The target is a CBS domain-containing protein from Pseudomonadota.

Target sequence: MKKMPVLKTAMTPFPYSVSLDASFDEASELMGHHNVRHLPVTRDRQVVGVITDRDLVSAMHVRSQSDDTGSLSVSDLYMADPYVVSIDEPLGNVLLTMAERHIGSAIVTRAGKLVGMFTTVDACRSFGEYLREHFPQPTDDVVA

Starting antibody Fv, numbered sequentially along each chain: VH: QVQLVQSGAEVKKPGASVKVSCKASGYTFTDYDINWVRQAPGQGLEWMGLINPGTGGTNYAQKLQGRVTMTTDTSTSTAYMELRSLRSDDTAVYYCARGIPLTLRYYWGQGTLVTVSS VL: DIQMTQSPSSLSASVGDRVTITCKASQNIFEQLGWYQQKPGKAPKRLIYSADTLQSGVPSRFSGSGSGTEFTLTISNLQPEDFATYYCQQDYDLTYTFGQGTKLEIK

In silico complex, binder last:
């Protein structure tokens, strides 16, 4: 590899997202059904935030003290200031920013439109496969 | 080792549909997107679209929007491309391909010939 | 979708020649372009990524250049195994469109 990769080479393209107006149950079902832990939050096709499985779990804890879980919406629970980066951002910059600021996901955009998501899991998977391809492991039958 | 094995050749009549399969092995299927590319006889490569098997998100070539559906079955690690309302100019070899992160390389399937004739 | 236009559509050359293939994008794609080689009955092989960067294992007689909307693939000192069809592909937007191809034939 002779050129710094850009973010798109490691991101999750075209992630599921959820409307700001969606219910807690809709967001929870989407995460569970598709086994995703972060959802970009949108309004009018623009990214306005992020909601996580931890946000939903925290809401369940609070709501178990009352009968009001059915009335929660994404707008009650989301983080309005997500880490948003351009699809063309150098991957090294994104990785170091996420490490420095303890950020678990980046919302990836092109011209303000959601095109992807980049999580610490995406980072681990991409780097892991890169290392395996560049440093092949011996087979079970090691015959040097 | 990453392997993509596609379904066998098909012959269809105009107006029919075809569904080509691509069975993946050697990696976690839901972690990587699958691209579909076709090539008509004696002609160039045409990107058809992609699917993220983890999210089910798709992006299709504008020319094919409305006629193509890409799906996956995660339980069998298999991607599908369905092309509807077939025409004679849909005769092509259809390929699936998986990207390799950070390298811009691909693993390619062996190709599936679809012939559309009266 | 971003349109990719290659020229020429075909060309004839002899072993040892130097040839140039061009690719135009319908909009600025910066340097986000790859070059592929395909031989009959085989899947395409990527030669160049990011407009000018050789894929590992590709001979140094292949080179790429360009940015923005215009790109070139140059093959110096043509070898018998280089007679094939060549494609550019943009990877700027998530639509990954190809050029129509350039068939390089032995003279």
């Amino acid at each position: 590899m002779k050129k710094m990769p850009v973010l798109k080479t490691a991101m999750t393209p075209f992630p599921y997202s959820v409307s700001l107006d969606a219910s807690f149950d809709e967001a929870s079902e989407l995460m569970g059904h598709h086994n995703v832990r972060h959802l970009p939050v949108t309004r009018d096709r623009q990214v306005v935030g992020v909601i996580t499985d931890r946000d939903l779990v925290s809401a369940m804890h609070v709501r178990s003290q009352s009968d009001d879980t059915g009335s929660l919406s994404v707008s009650d629970l989301y983080m309005a200031d997500p880490y948003v980066v351009s699809i063309d951002e150098p991957l090294g910059n994104v990785l170091l920013t996420m490490a420095e600021r303890h950020i678990g996901s980046a919302i990836v955009t092109r011209a303000g439109k959601l095109v992807g998501m980049f999580t610490t899991v995406d980072a681990c998977r991409s780097f892991g496969e890169y290392l395996r391809e560049h440093f092949p492991q011996p087979t079970d039958d090691v015959v040097a | 080792q990453v392997q993509l094995v596609q379904s066998g050749a098909e012959v269809k009549k105009p107006g029919a549909s075809v569904k080509v399969s691509c069975k993946a092995s050697g990696y976690t299927f839901t972690d990587y997107d699958i691209n579909w590319v076709r090539q008509a006889p004696g002609q160039g490569l045409e990107w058809m679209g992609l699917i993220n098997p983890g999210t089910g998100g798709t992006n299709y070539a504008q020319k094919l929007q409305g006629r193509v559906t890409m799906t996956t079955d995660t339980s069998t690690s298999t991607a599908y491309m369905e092309l509807r309302s077939l025409r004679s100019d849909d005769t092509a070899v259809y390929y699936c391909a998986r990207g390799i992160p950070l390298t811009l390389r691909y693993y390619w399937g062996q190709g599936t010939l679809v012939t559309v004739s009266s | 979708d971003i349109q990719m236009t290659q020229s020429p559509s075909s060309l004839s050359a002899s072993v040892g020649d130097r040839v140039t293939i061009t690719c135009k994008a319908s909009q600025n794609i910066f340097e986000q372009l790859g070059w592929y080689q395909q031989k009959p009955g085989k899947a395409p092989k990527r030669l160049i990524y990011s407009a000018d960067t050789l894929q590992s294992g590709v001979p140094s007689r292949f080179s790429g250049s360009g940015s923005g909307t215009e790109f070139t693939l140059t093959i110096s000192n043509l070898q018998p195994e280089d007679f094939a069809t060549y494609y550019c592909q943009q990877d700027y937007d998530l639509t990954y469109t190809f050029g129509q191809g350039t068939k390089l034939e032995i003279k």

All structures and binding outcomes here are computational predictions, and none has been measured.

The first candidate is VH Asp31Glu/VL Glu31Leu. In the starting design, which serves as the template, VH Asp31 forms a salt bridge with target Arg125, and VL Glu31 forms another with target Lys3. The pair is expected to reduce affinity. No reliable binding pose emerges, so it is unclear whether lengthening one acid or removing the other is responsible.

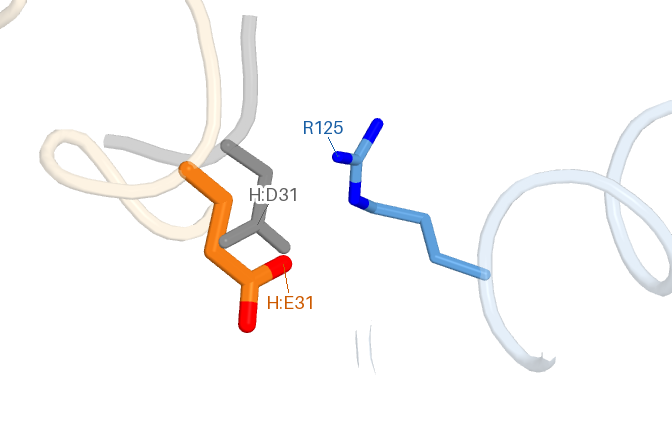
VH Asp31Glu near target Arg125, with the old side chain in gray, the new one in orange and target residues in blue. Each close-up shows one of several predicted models, with close polar atoms joined by dashes; the text follows the consensus of the predictions, so the two can differ.

VH Asn52His/VL Glu31Asp replaces an asparagine that hydrogen-bonds to the backbone of target Pro13 and shortens the acid facing target Lys3. This is expected to help, and it becomes the template. VH His52 rests against target Thr12 and Pro13, VL Asp31 keeps the salt bridge, and VH Leu104 now meets target Thr9. A flat ring may suit this loop better than an amide, though either mutation could supply the gain.

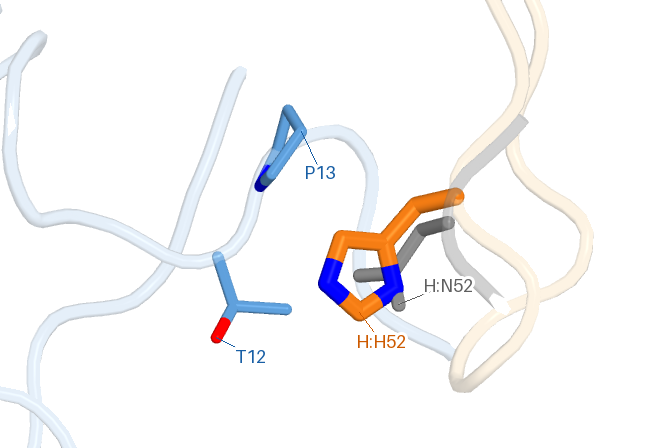
VH Asn52His beside target Thr12 and Pro13.

Next, VH Leu104Pro/VL Leu94Asn changes the leucine on target Thr9 and another that nestles among target Met11, Phe14 and Ile87. A large loss of affinity is expected, and the template stays. The binder has no dependable pose. Proline may distort CDR-H3, and a polar amide is probably a poor partner for that hydrophobic patch.

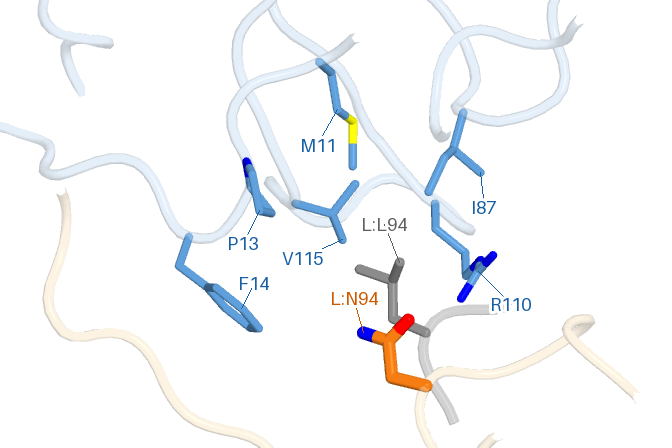
VL Leu94Asn among target Met11, Pro13, Phe14, Ile87, Arg110 and Val115.

In VH Tyr32Trp/VL Asp91Lys, the outgoing tyrosine lies against target Arg125 and Glu129, hydrogen-bonding to the latter. The aspartate makes a backbone hydrogen bond to target Lys8. These mutations are expected to hurt badly and are dropped. The complex cannot be modelled with confidence. Tryptophan adds bulk and lacks the hydroxyl, while the new lysine puts positive charge near target Lys8, so both are plausible causes.

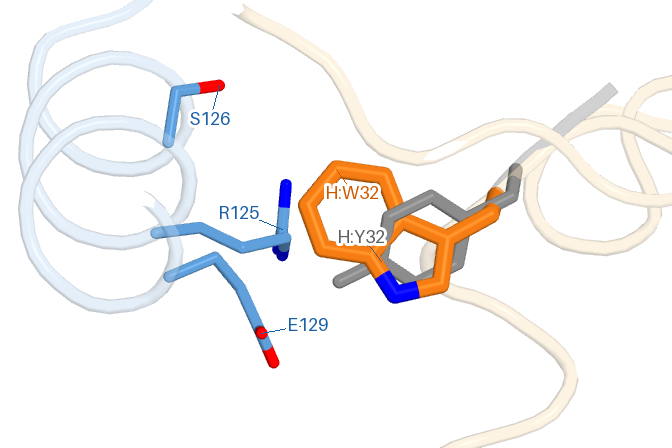
VH Tyr32Trp with target Arg125, Ser126 and Glu129.

VH Tyr107His/VL Tyr92Phe alters two tyrosines, the first only grazing target Glu129 and the second bonding through its backbone to target Lys8. Affinity is expected to stay about the same, so the template is retained. VH His107 touches target Val143, and VL Phe92 makes backbone hydrogen bonds to target Lys8 and Arg110. Since these bonds use the main chain, the hydroxyl at VL 92 seems dispensable.

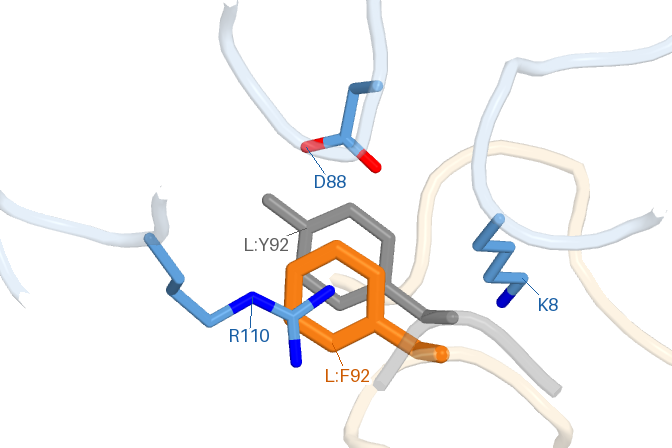
VL Tyr92Phe near target Lys8, Asp88 and Arg110.

VH Gly57Ala/VL Phe30Lys acts on a glycine that just brushes target Phe14 and a phenylalanine with no consistent target contact. The combination is expected to enhance affinity and is carried forward. VH Ala57 packs against target Pro13 and Pro15 and makes a backbone hydrogen bond to target Tyr16, while VL Lys30 forms a salt bridge with target Asp88. VH Asn59 and VL Leu94 lose contact with target Phe14. The added methyl and the new charge pair probably outweigh that loss, although their shares cannot be separated.

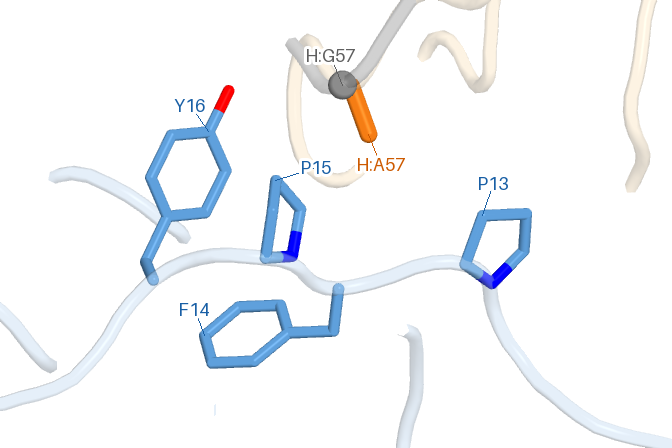
VH Gly57Ala beside target Pro13, Phe14, Pro15 and Tyr16.

With VH Pro53Ala/VL Gln32Tyr, the proline has no regular target partner, and the glutamine hydrogen-bonds to target Lys8. Little change in affinity is expected, and neither mutation is kept. VH Ala53 also stays clear of the target. VL Tyr32 lies against target Val6, Lys8 and Asp88 and hydrogen-bonds to Asp88. These contacts may merely compensate for the lost bond to Lys8.

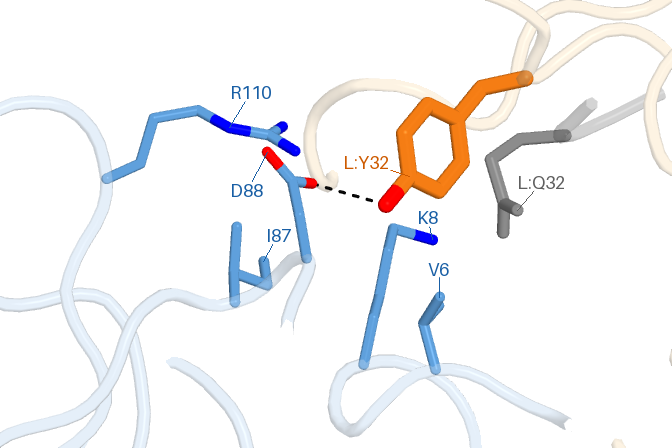
VL Gln32Tyr with target Val6, Lys8, Ile87, Asp88 and Arg110.

VH Leu104Gln/VL Gln32Tyr replaces that same glutamine, along with a leucine that only skims target Thr9 in this template. The candidate is expected neither to help nor to hurt, leaving the template in place. VH Gln104 packs against target Thr9, and VL Tyr32 repeats its contacts. Across both pairings, the ring appears tolerated, but touching more of the target brings no evident benefit.

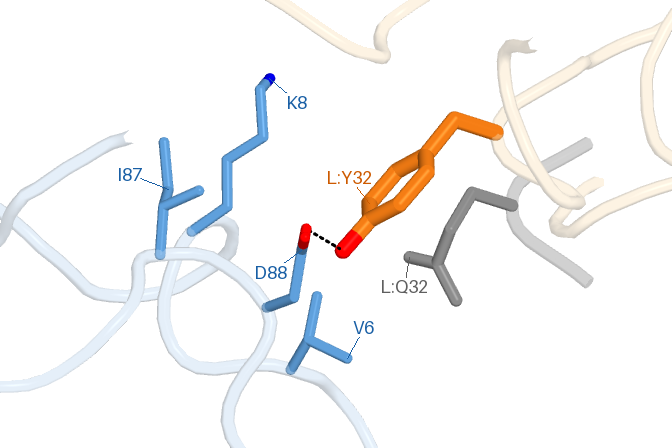
VL Gln32Tyr near target Val6, Lys8, Ile87 and Asp88.

VH Pro53Ala/VL Gln55Leu changes two residues that make no lasting contact with the target. Together they are expected to enhance affinity, giving a new template. Neither replacement engages the target either. Nearby, VH Ala57 shifts from target Pro13 to Phe14 and Tyr16, and VH Asn59 regains target Phe14. An indirect effect on loop shape is possible, but the contacts do not clearly explain the gain.

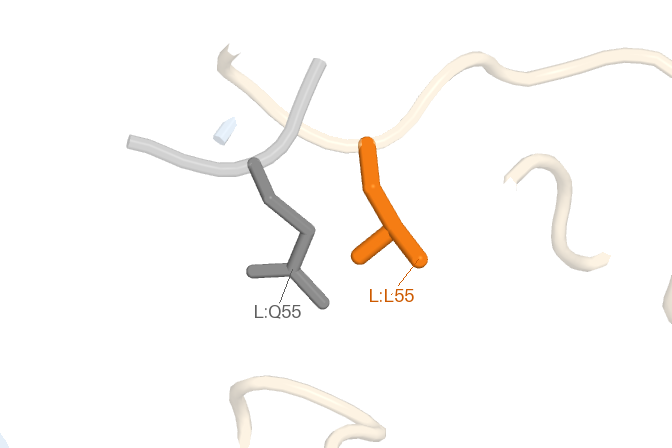
VL Gln55Leu, with no target residue close enough to be drawn.

In VH Thr55Asn/VL Lys30Asn, the original threonine sits against target Tyr16 and makes a backbone hydrogen bond to target His34, while the lysine pairs with target Asp88. This candidate is expected to hurt and is set aside. VH Asn55 keeps both contacts and adds a backbone bond to Tyr16, but VL Asn30 no longer holds the target. The missing salt bridge is a likely cost. VH Ala57 also slips off Tyr16, so the VH mutation may contribute.

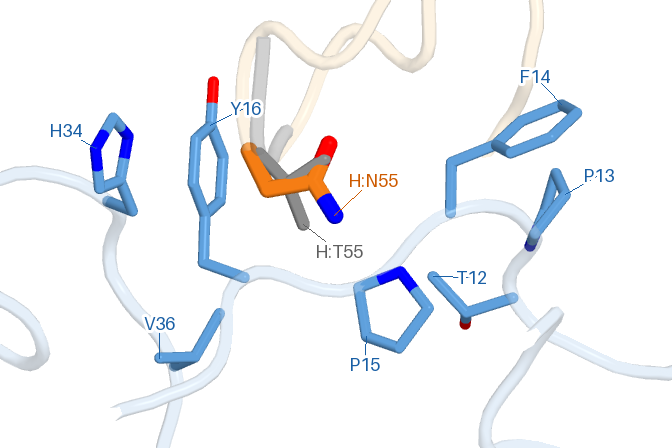
VH Thr55Asn with target Thr12, Pro13, Phe14, Pro15, Tyr16, His34 and Val36.

VH Leu102Lys/Thr103Asn changes neighbors in CDR-H3. The leucine packs against target Pro5, Ser126 and Tyr130 and bonds through its backbone to target Thr9, whereas the threonine scarcely reaches target Met1. The pair is expected to reduce affinity sharply and is not kept. VH Lys102 retains only a backbone bond to Thr9, which VH Asn103 now touches. The salt bridge from VH Arg98 to target Glu129 disappears too. Most likely, a charged side chain cannot replace leucine in this largely nonpolar niche.

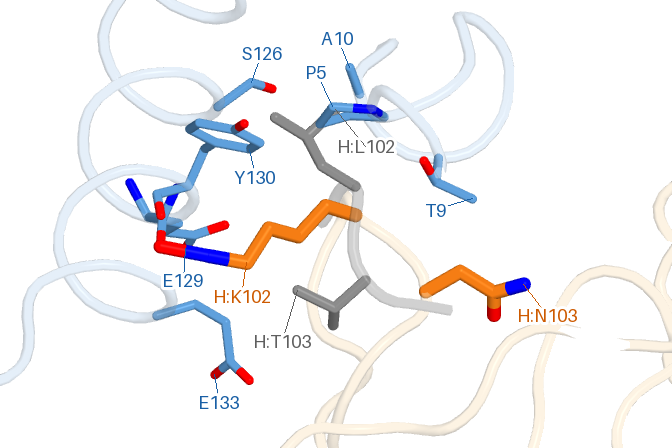
VH Leu102Lys/Thr103Asn among target Pro5, Thr9, Ala10, Ser126, Glu129, Tyr130 and Glu133.

VH Arg98Asn/VL Asp31Leu replaces two charged residues, which form salt bridges with target Glu129 and Lys3, respectively. Affinity is expected to fall, so the template stands. VH Asn98 has no stable contact, VL Leu31 hardly meets Lys3, and VH Pro101 moves from target Ser126 to Thr9. Losing both charge pairs, together with this shift in CDR-H3, may account for the decline.

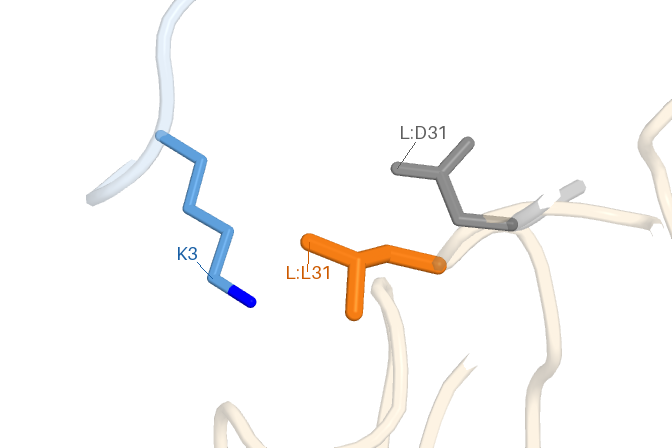
VL Asp31Leu beside target Lys3.

VH Asn59Gly/VL Asp31Leu pairs the same VL mutation with removal of a side chain that rests on target Phe14. Here no appreciable change in affinity is expected, and the template is unchanged. VH Gly59 makes only glancing contact with Phe14, but VH Leu50 takes up packing there, and VL Leu31 lies against target Lys3. Substitute packing may explain the tolerance. The VH Arg98 salt bridge also vanishes in this model, so broken charge pairs alone do not explain the previous candidate's decline.

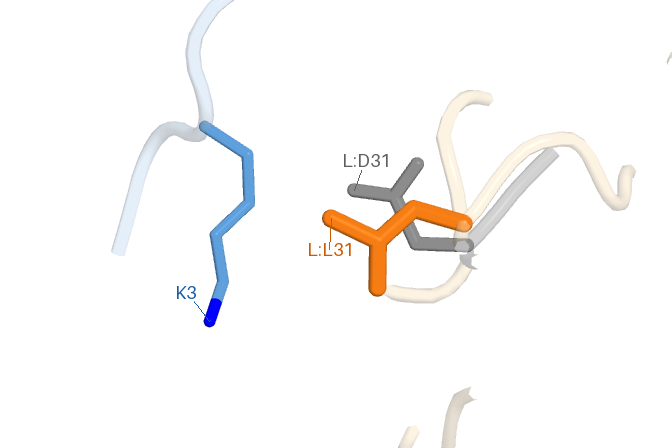
VL Asp31Leu near target Lys3, with the old binder laid onto the new pose.

VH Thr55Asn/Leu104Gln revisits the threonine at target Tyr16 and His34 and the leucine on target Thr9. The combination is expected to hurt and is not adopted. VH Asn55 again adds a backbone bond to Tyr16, while VH Gln104 only brushes target Lys8 and Thr9, and VH Asp33 loses target Pro13. Gln104 was tolerated earlier and both Asn55 candidates fare worse, which casts suspicion on the asparagine, though its own contacts offer no clear reason.

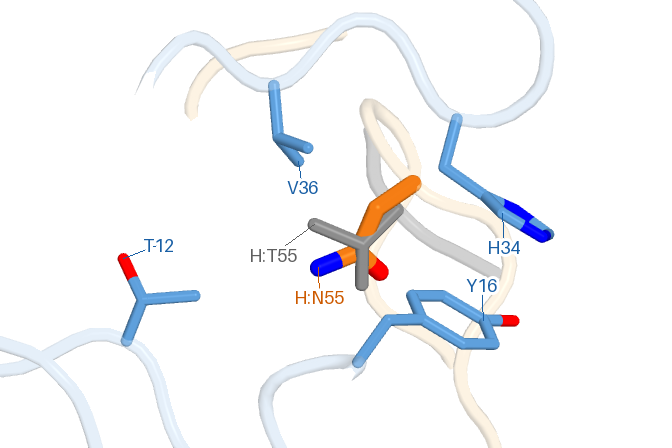
VH Thr55Asn near target Thr12, Tyr16, His34 and Val36.

The best design overall carries VH Asn52His/Pro53Ala/Gly57Ala and VL Phe30Lys/Glu31Asp/Gln55Leu. It is expected to bind far better than the starting design, and its modelled interface is moderately confident.

Its sequence is: VH: QVQLVQSGAEVKKPGASVKVSCKASGYTFTDYDINWVRQAPGQGLEWMGLIHAGTGATNYAQKLQGRVTMTTDTSTSTAYMELRSLRSDDTAVYYCARGIPLTLRYYWGQGTLVTVSS VL: DIQMTQSPSSLSASVGDRVTITCKASQNIKDQLGWYQQKPGKAPKRLIYSADTLLSGVPSRFSGSGSGTEFTLTISNLQPEDFATYYCQQDYDLTYTFGQGTKLEIK

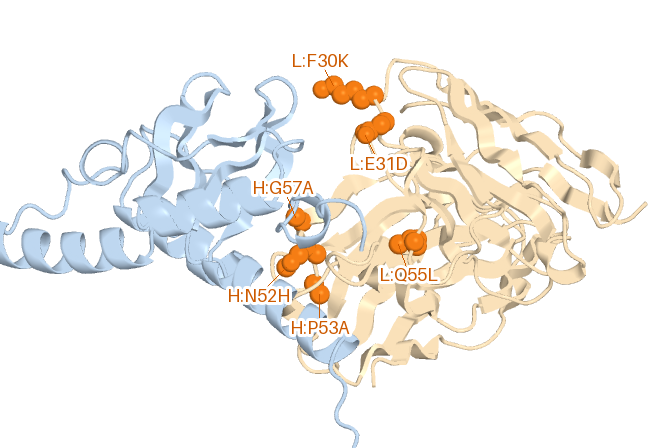
The whole final complex, with the target in pale blue, the binder in pale orange and side chains that differ from the start as orange spheres.

For this target, the predictions favor hydrophobic anchors surrounded by complementary charges, with the caution that every mutation was tested in a pair. The anchors are VH Leu102, against target Pro5, Ser126 and Tyr130, and VL Leu94, against target Met11 and Phe14. Along the target loop from Thr12 to Tyr16, the preferred set is histidine at VH 52, threonine at VH 55 and a small alanine at VH 57.

Around these, the models favor VL Lys30 opposite target Asp88, VL Asp91 at target Lys8, and VH Asp31 at target Arg125, with VH Tyr32 and Arg98 meeting target Glu129. A short acid at VL 31 suits target Lys3, although leucine can be tolerated there. VL 32 accepts glutamine or tyrosine, and VL 92 either tyrosine or phenylalanine. VH Ala53 and VL Leu55 are favored together without touching the target.

The predictions argue most strongly against candidates that make an anchor polar or charged, put proline at VH 104, or combine a bulkier VH 32 with a positive charge at VL 91. Asparagine at VH 55 also looks best avoided, despite its extra hydrogen bond.